Changing an antibody against a DUF2155 protein

The surface this antibody covers on its target, a DUF2155 domain-containing protein, combines hydrophobic side chains on beta strands with a short helix and several loops rich in acidic residues. The binder is an Fv, made of a VH and a VL chain.

Target sequence: MTKLASMPLVTLAWAVAPVTAQAEECVQEKAVYVDMDNAYELRFEPMESESSVSNRFKLAVRNTNIVAEGVVMRSDDQLRADGRIMFECPEGDVTGADLRACTVWQGMVYASDLKGHIRALPGEGESAADRLFLPALGPSIQKSSLWGKGKATVAPWDVLSLKGCNQ

Starting binder: VH: EVQLQQSGVELVRAGSSVKMSCKASGYPFTDVDSNWVKQRPGQGLEWIGYNFEFLRFRTYNEKFKGKTTLTVDKSSNTAYMQLRSLTSEDSAVYFCARSHEKTKWNVFHYWGQGTTLTVSS VL: DIQMTQIPSSLSASLGDRVSISCRASQDVKRKLNWYQQKPDGTIKLLIYFSKKLESGVPSRFSGSGSGTDYSLTISNLEQEDIATYFCQQITIIMNTFGGGTKLEIK

Co-folded model of the target and the binder:
């Protein structure tokens, strides 16, 4: 009864193989980004249907239960990613003034690879960008209803880096 | 390919309500986001509002907030607009319109034929 | 709120003419401006989007230009089928505003 003697050889060669399978699954709709201070998590989510929205994401304030909604639309002649982050918008019938009041940030969403080449924000099914740039994100958050004790208390820089990939 | 078919002519009494429809065909079933536009006889186009289903908004031109209700039925790919407390100022042709594709947001490529509403005293 | 002023309100021209229709915004709309044609039977179609992009199937005698607050639609070699009312539209996620329209007639 000597089945215990063969265990030492199994652990060495097997640990290397799984790494390559994980590298091919990070598409933009599964990508997770963090700011330089690790105060926010920006998580992309799959689009459920054809719509005027080309990307959606959540912006979570880390160490809180606070989450803001993000959408991207492509409405200029160069198909640039026009982004909007919203927090505690009224549901139902709203006007432009209502939407303006609950907007945390609005601007272009730029993307880059690790070499710093600027690119358009990837669409669904495309390989995730390595970095996102949300110009003036920090100052915009500070002027919004997201800012305050128990909510957002760190003004992030404009850059978010790819942290990981959701299943 | 894409067609927006609107409900027929409406003749209604002042003070009542009306609900009109805009059914899309050839459009992906899960996107019923529609714009609505008013045109009084001999006058220009006036944007009423937009049903932004993804964010659960119904965004209205300030002039029409309280006057109109925009709803959707995803299963039939149909958008609806209800007008309440009708007056003669509501007599107009009402159009629905949709964007071509998500990369051309709010470019109204597809238009319905219009629903003519006549409000009688 | 963005106000759109469209000039002229009506225009009479001859076949073969070159005409221009002006659209002015109360603030910079960053070329997020479209042009539509409404035929006499009431049907509406897109001509130009994002200030200058010609929609598929629209004749090349239609062109759009402008930036900032001032935009125009130009029709060269005017044809009988161009009898219509023309509307500009500015677009945002918050609000859409149409110009007052320009009725084009042919002498």

Numbering runs sequentially along each chain, without an antibody scheme. Every structure and every shift in binding here is computed, not measured. Each mutant is built on the current lead and compared with it, beginning with the starting binder.

What is the call on VH L55Y: keep, cut or indifferent? Cut, as predicted binding worsens. This CDR-H2 leucine rests against the target's V71 and M86, and with tyrosine the complex cannot be modelled reliably. A larger ring with a polar tip may fit that hydrophobic patch poorly.

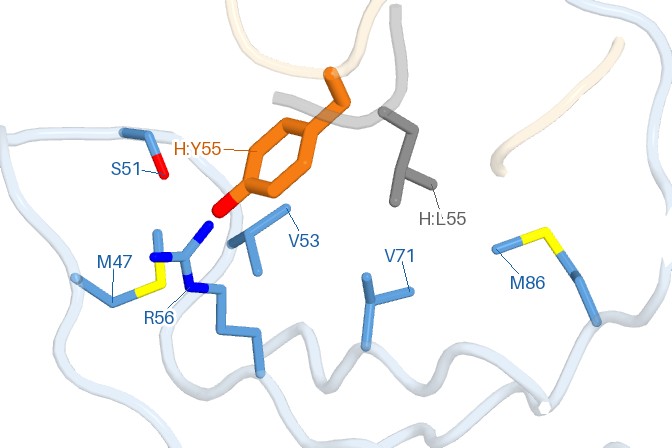
VH L55Y near target V53, V71 and M86, with the old side chain gray, the new one orange and target residues blue. In every panel, a dashed line is a polar contact in that particular model; the discussion ignores those that don't recur across predictions.

Should VH T103W bind worse than the current lead? No, it is expected to bind about as well, and the lead stays. The CDR-H3 threonine only grazes target R74, and tryptophan only grazes D76, so the extra bulk seems to find little to hold.

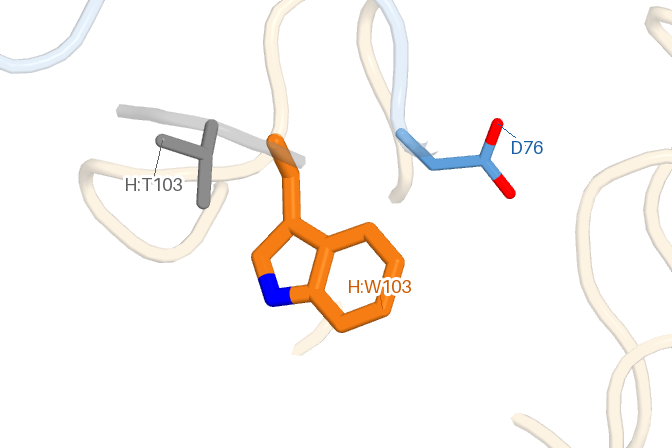
VH T103W near target D76, with the old binder laid onto the new pose.

Is VL K32R a worse binder? No, it is predicted to be equivalent, and it is not adopted. Lysine and arginine at this CDR-L1 position both form a salt bridge with target D82, which suggests either positive charge will serve. Elsewhere, VL R31 gains a bridge to target D77, while VH D31 loses touch with target S51.

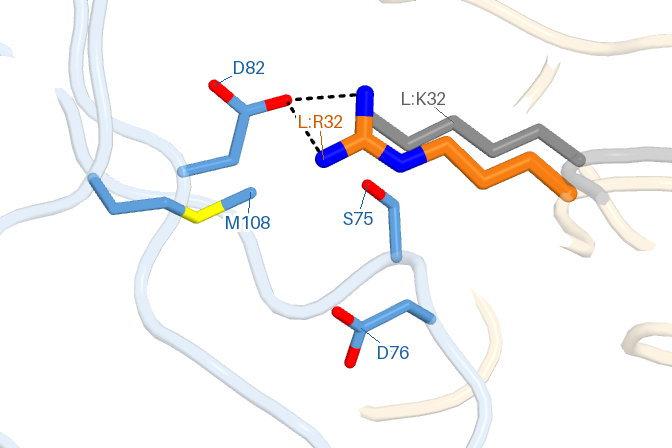
VL K32R beside target S75, D76, D82 and M108.

Keep or cut VH W105Y? Cut, because modelled binding weakens. The CDR-H3 tryptophan lies against target S52 and M73, whereas the mutant has no dependable placement. Tyrosine's smaller ring may cover the methionine less well.

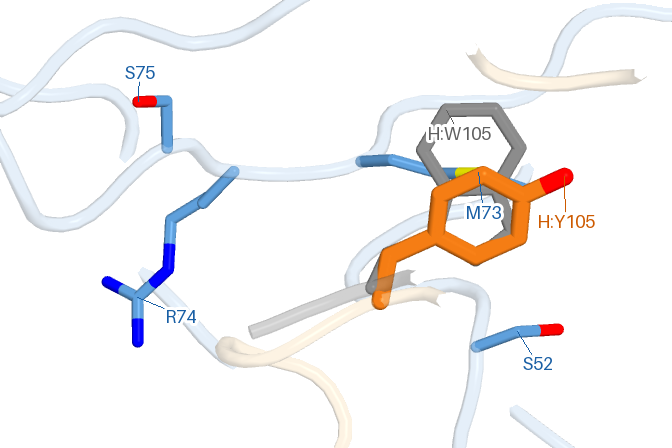
VH W105Y beside target S52, M73, R74 and S75.

Would you expect VH F57V to bind worse than the lead? It is predicted to bind far better, and becomes the current lead. Phenylalanine in CDR-H2 touches target C89, V94 and L99. Valine keeps V94 and trades the others for E91.

Other residues respond too: VH R56 now leans on target E91, VH T59 on target T95 and VH W105 on target D82, though VH L55 loses target V71. The smaller side chain plausibly lets CDR-H2 settle more snugly along the target loop from E91 to T95.

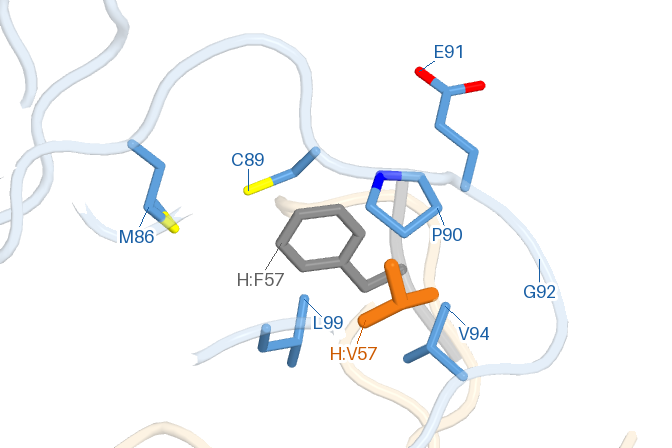
VH F57V among target C89, E91, V94 and L99.

Is VH R56V worse at binding? Yes, far worse in the prediction, so arginine stays. This CDR-H2 residue lies along target E91 and forms a salt bridge with it. Valine retains only the backbone hydrogen bond to target G92, which points to the long, positive side chain as the important loss.

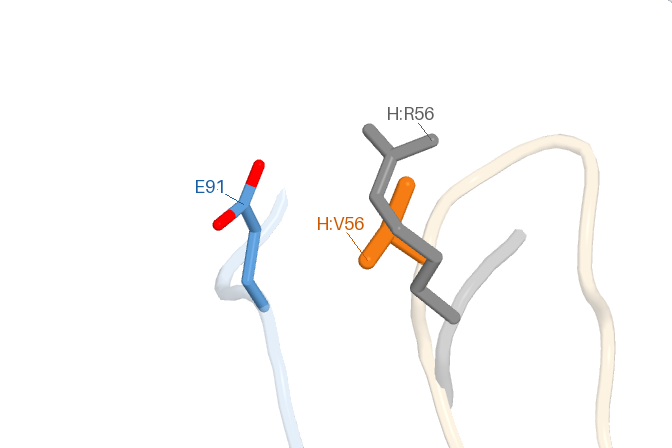
VH R56V next to target E91.

What is the verdict on VL R31K with VL I93N? Cut, since computed binding falls sharply. VL R31 in CDR-L1 has no lasting target contact, while VL I93 in CDR-L3 touches target M73. The mutant yields no trustworthy structure. Putting polar asparagine beside methionine is a plausible cause, but the two changes are not separated.

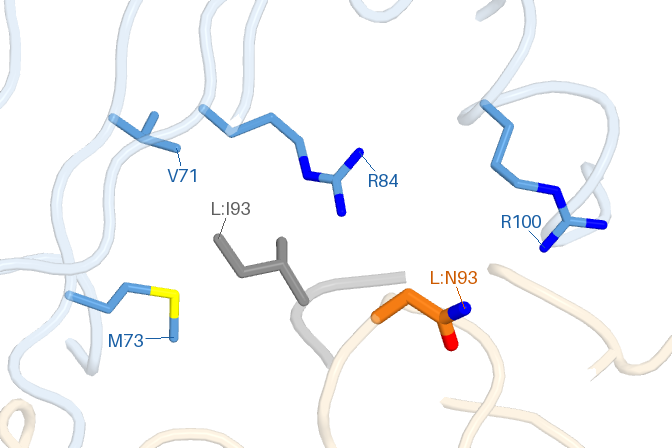
VL I93N near target V71, M73 and R84, with the mutant laid onto the earlier design's pose.

Should VH F52T with VH T59D bind worse than the lead? Yes, it is predicted to be far worse and is dropped. In CDR-H2, F52 meets target V53, and T59 meets target V94 and T95. The mutant's binding geometry is uncertain. Losing the ring could hurt, as could bringing a negative charge to an already acidic loop.

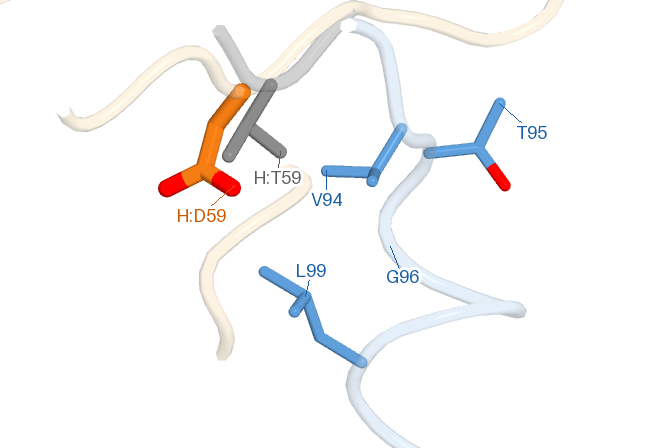
VH T59D near target V94, T95 and L99, with the mutant laid onto the earlier design's pose.

Is VH T103Y with VL F50S a worse binder? No, predicted binding improves, and both changes enter the current lead. The CDR-H3 tyrosine keeps the contact that threonine makes with target R74 and adds a backbone-to-backbone hydrogen bond with D76. In CDR-L2, phenylalanine rests on target S75 and D76, while serine just brushes D76. Removing that ring may give CDR-H3 room to approach, though neither change can be credited alone.

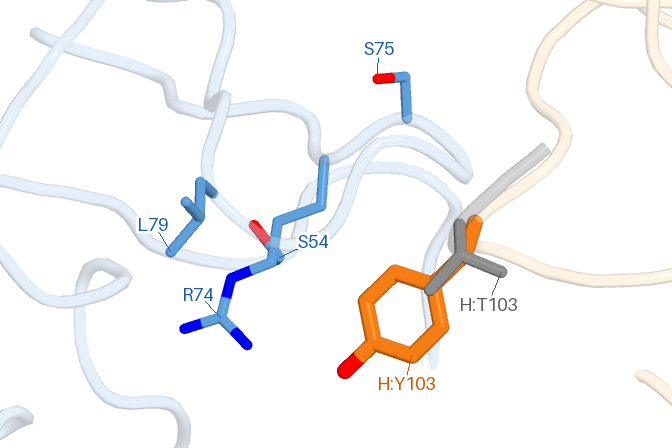
VH T103Y beside target S54, R74, S75 and L79.

Keep or cut VH L55I with VH Y103L? Cut, as binding is predicted to worsen. Isoleucine preserves the contact with target M86, but the new leucine exchanges target R74 and the D76 backbone bond for L79. Elsewhere, contacts with target E50 and D77 appear, and others with S52 and R84 vanish. The lost backbone bond may matter, although the altered shape at VH position 55 could contribute.

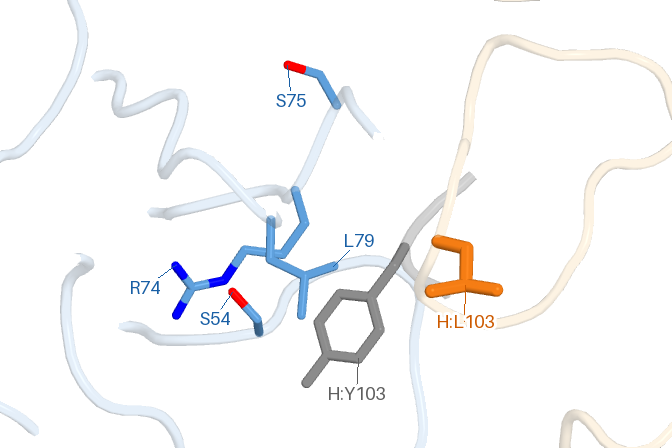
VH Y103L beside target S54, R74, S75 and L79.

Would VH F52Y with VH L55V bind worse than the lead? Yes, it is expected to be much worse, and neither is kept. VH F52 covers target V53 and M73, and VH L55 touches target M86. No reliable pose emerges for the mutant. An added hydroxyl and a shortened side chain could each spoil this hydrophobic fit.

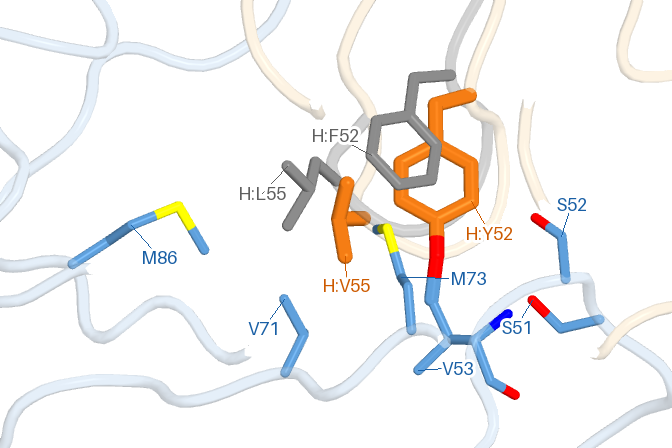
VH F52Y and VH L55V near target V53, V71, M73 and M86.

Is VH F52I worse at binding? Yes, it is predicted to be worse, so the lead stands. Isoleucine gives up target V53 and M73 and scarcely reaches L99. Nearby, VH F54 loses target M47 and R56, and new contacts with target S52 and D76 apparently do not compensate. Being hydrophobic seems insufficient here, and the flat ring probably matters.

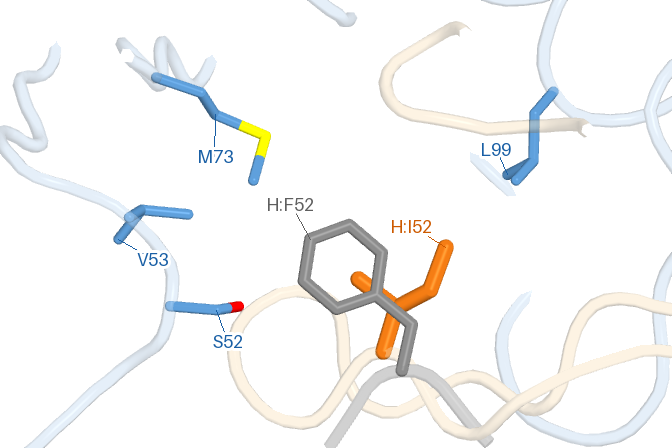
VH F52I among target S52, V53, M73 and L99.

What is the call on VH L55E? Cut, with a large predicted loss. Leucine sits against target M86, and the glutamate mutant cannot be placed with confidence. A carboxylate is likely a poor partner for methionine, especially with the target's acidic E69 nearby.

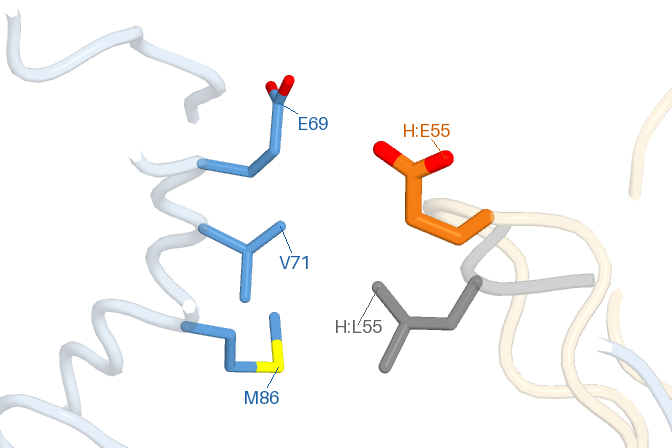
VH L55E near target E69, V71 and M86.

Should VH F52T with VL Y49V bind worse than the lead? Yes, modelled binding is far worse, and the pair is discarded. Threonine loses target V53 and M73 without finding a steady partner, and VH F54 again parts from target M47 and R56. The VL framework change removes only a glancing contact with target D76. Given the VH F52I result, the missing phenylalanine is the likelier cause, though VL Y49V may add to it.

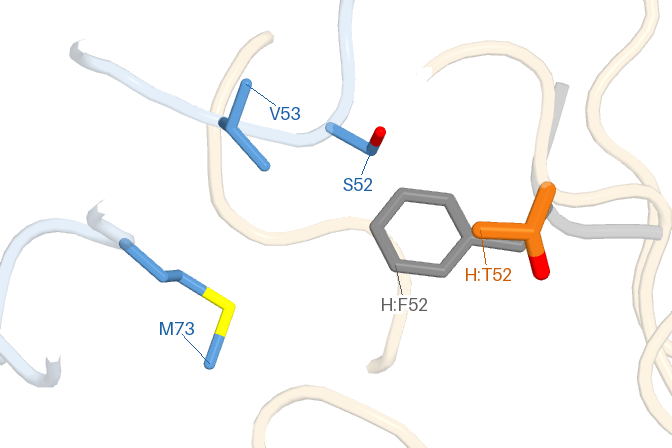
VH F52T beside target S52, V53 and M73.

Is VH F54A with VH E101P a worse binder? No, it is predicted to be better and becomes the current lead. The CDR-H2 phenylalanine touches target M47, V53, R56 and V71. Alanine keeps V53, and its backbone forms a hydrogen bond with target R56.

In CDR-H3, glutamate has no steady partner, whereas proline rests on target S51 and makes a backbone hydrogen bond to R74. VH K102 also gains a salt bridge with target E50, and VH L55 regains target V71. Proline may stiffen the loop while removing a negative charge near an acidic surface, but each change's share is unknown.

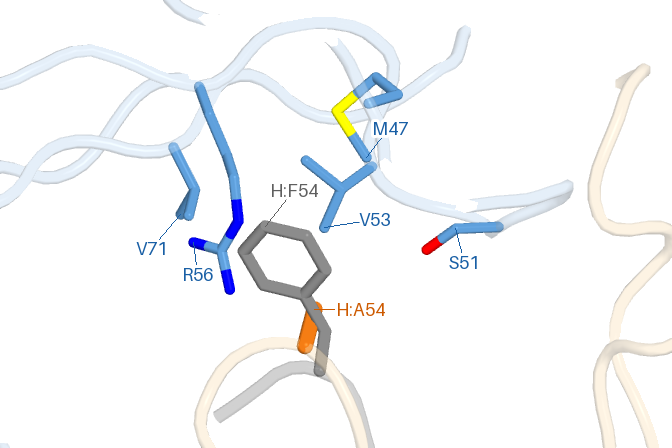
VH F54A among target M47, V53, R56 and V71.

Keep or cut VH F52M with VH A54V? Cut, because computed binding declines. Methionine loses target M73 and only skims V53. Valine still touches target V53 but lacks the backbone bond to target R56, and the bridge from VH K102 to target E50 disappears. A flexible chain may be a poor substitute for the ring, or valine may shift the loop.

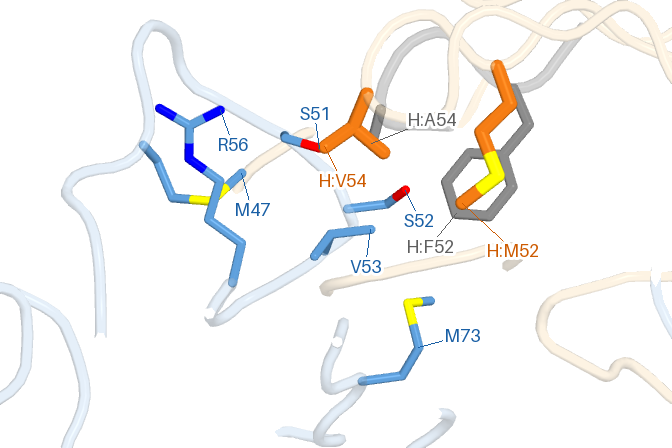
VH A54V and VH F52M near target V53, R56 and M73.

Would VL K32Y bind worse than the lead? Yes, far worse by prediction, so lysine stays. Tyrosine lies against target S75 and D82 and hydrogen-bonds to the D82 backbone, but the salt bridge is gone. Despite new contacts elsewhere, VH F52 loses target M73, VH A54 loses target V53, and VH P101 loses its bond to target R74. Charge appears to matter more here than added surface, and the ring may also displace VH.

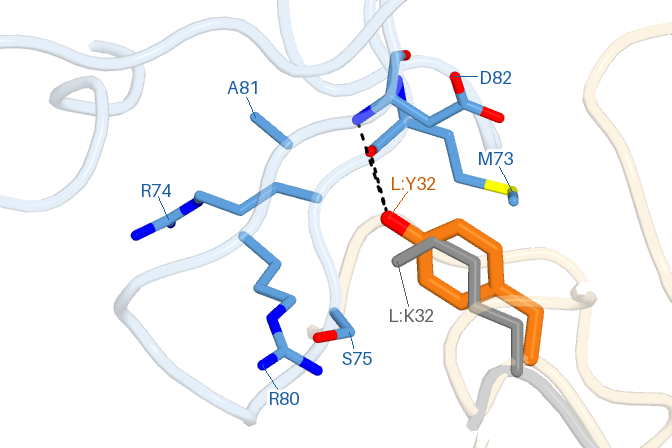
VL K32Y near target S75 and D82, with the old binder laid onto the new pose.

The best design overall carries VH F54A, F57V, E101P and T103Y, together with VL F50S. It is predicted to bind far better than the start, and its interface is modelled with confidence.

Final binder: VH: EVQLQQSGVELVRAGSSVKMSCKASGYPFTDVDSNWVKQRPGQGLEWIGYNFEALRVRTYNEKFKGKTTLTVDKSSNTAYMQLRSLTSEDSAVYFCARSHPKYKWNVFHYWGQGTTLTVSS VL: DIQMTQIPSSLSASLGDRVSISCRASQDVKRKLNWYQQKPDGTIKLLIYSSKKLESGVPSRFSGSGSGTDYSLTISNLEQEDIATYFCQQITIIMNTFGGGTKLEIK

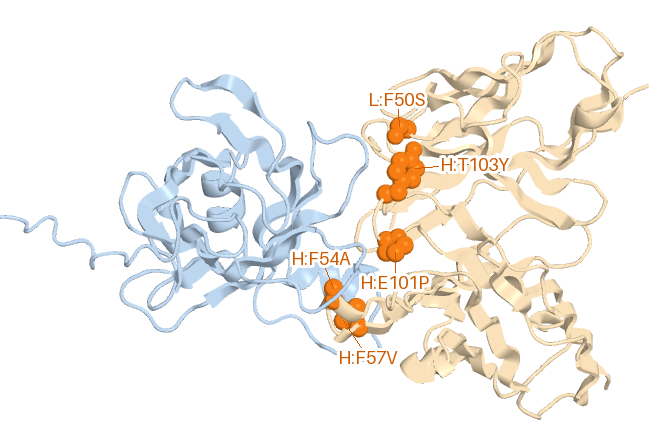
The whole final complex, with the target pale blue, the binder pale orange and side chains that differ from the start as orange spheres.

The predictions favor a binder that fits the target's hydrophobic patch closely: phenylalanine at VH 52 over target V53 and M73, leucine at VH 55 against target V71 and M86, and tryptophan at VH 105 on target M73. A compact valine is preferred at VH 57, where the neighboring VH R56, R58 and Y60 pair their backbones with target G92 and V94. Around that patch, positive side chains meet the target's acids, notably VH R56 at target E91 and lysine or arginine at VL 32 facing target D82.

They also favor two combinations, each supported only as a pair: alanine at VH 54 with proline at VH 101, and tyrosine at VH 103 with serine at VL 50. Both bring new backbone hydrogen bonds. The things to avoid are replacing the phenylalanine at VH 52, putting tyrosine or an acid at VH 55, shrinking the ring at VH 105, and removing the positive charge at VH 56 or VL 32.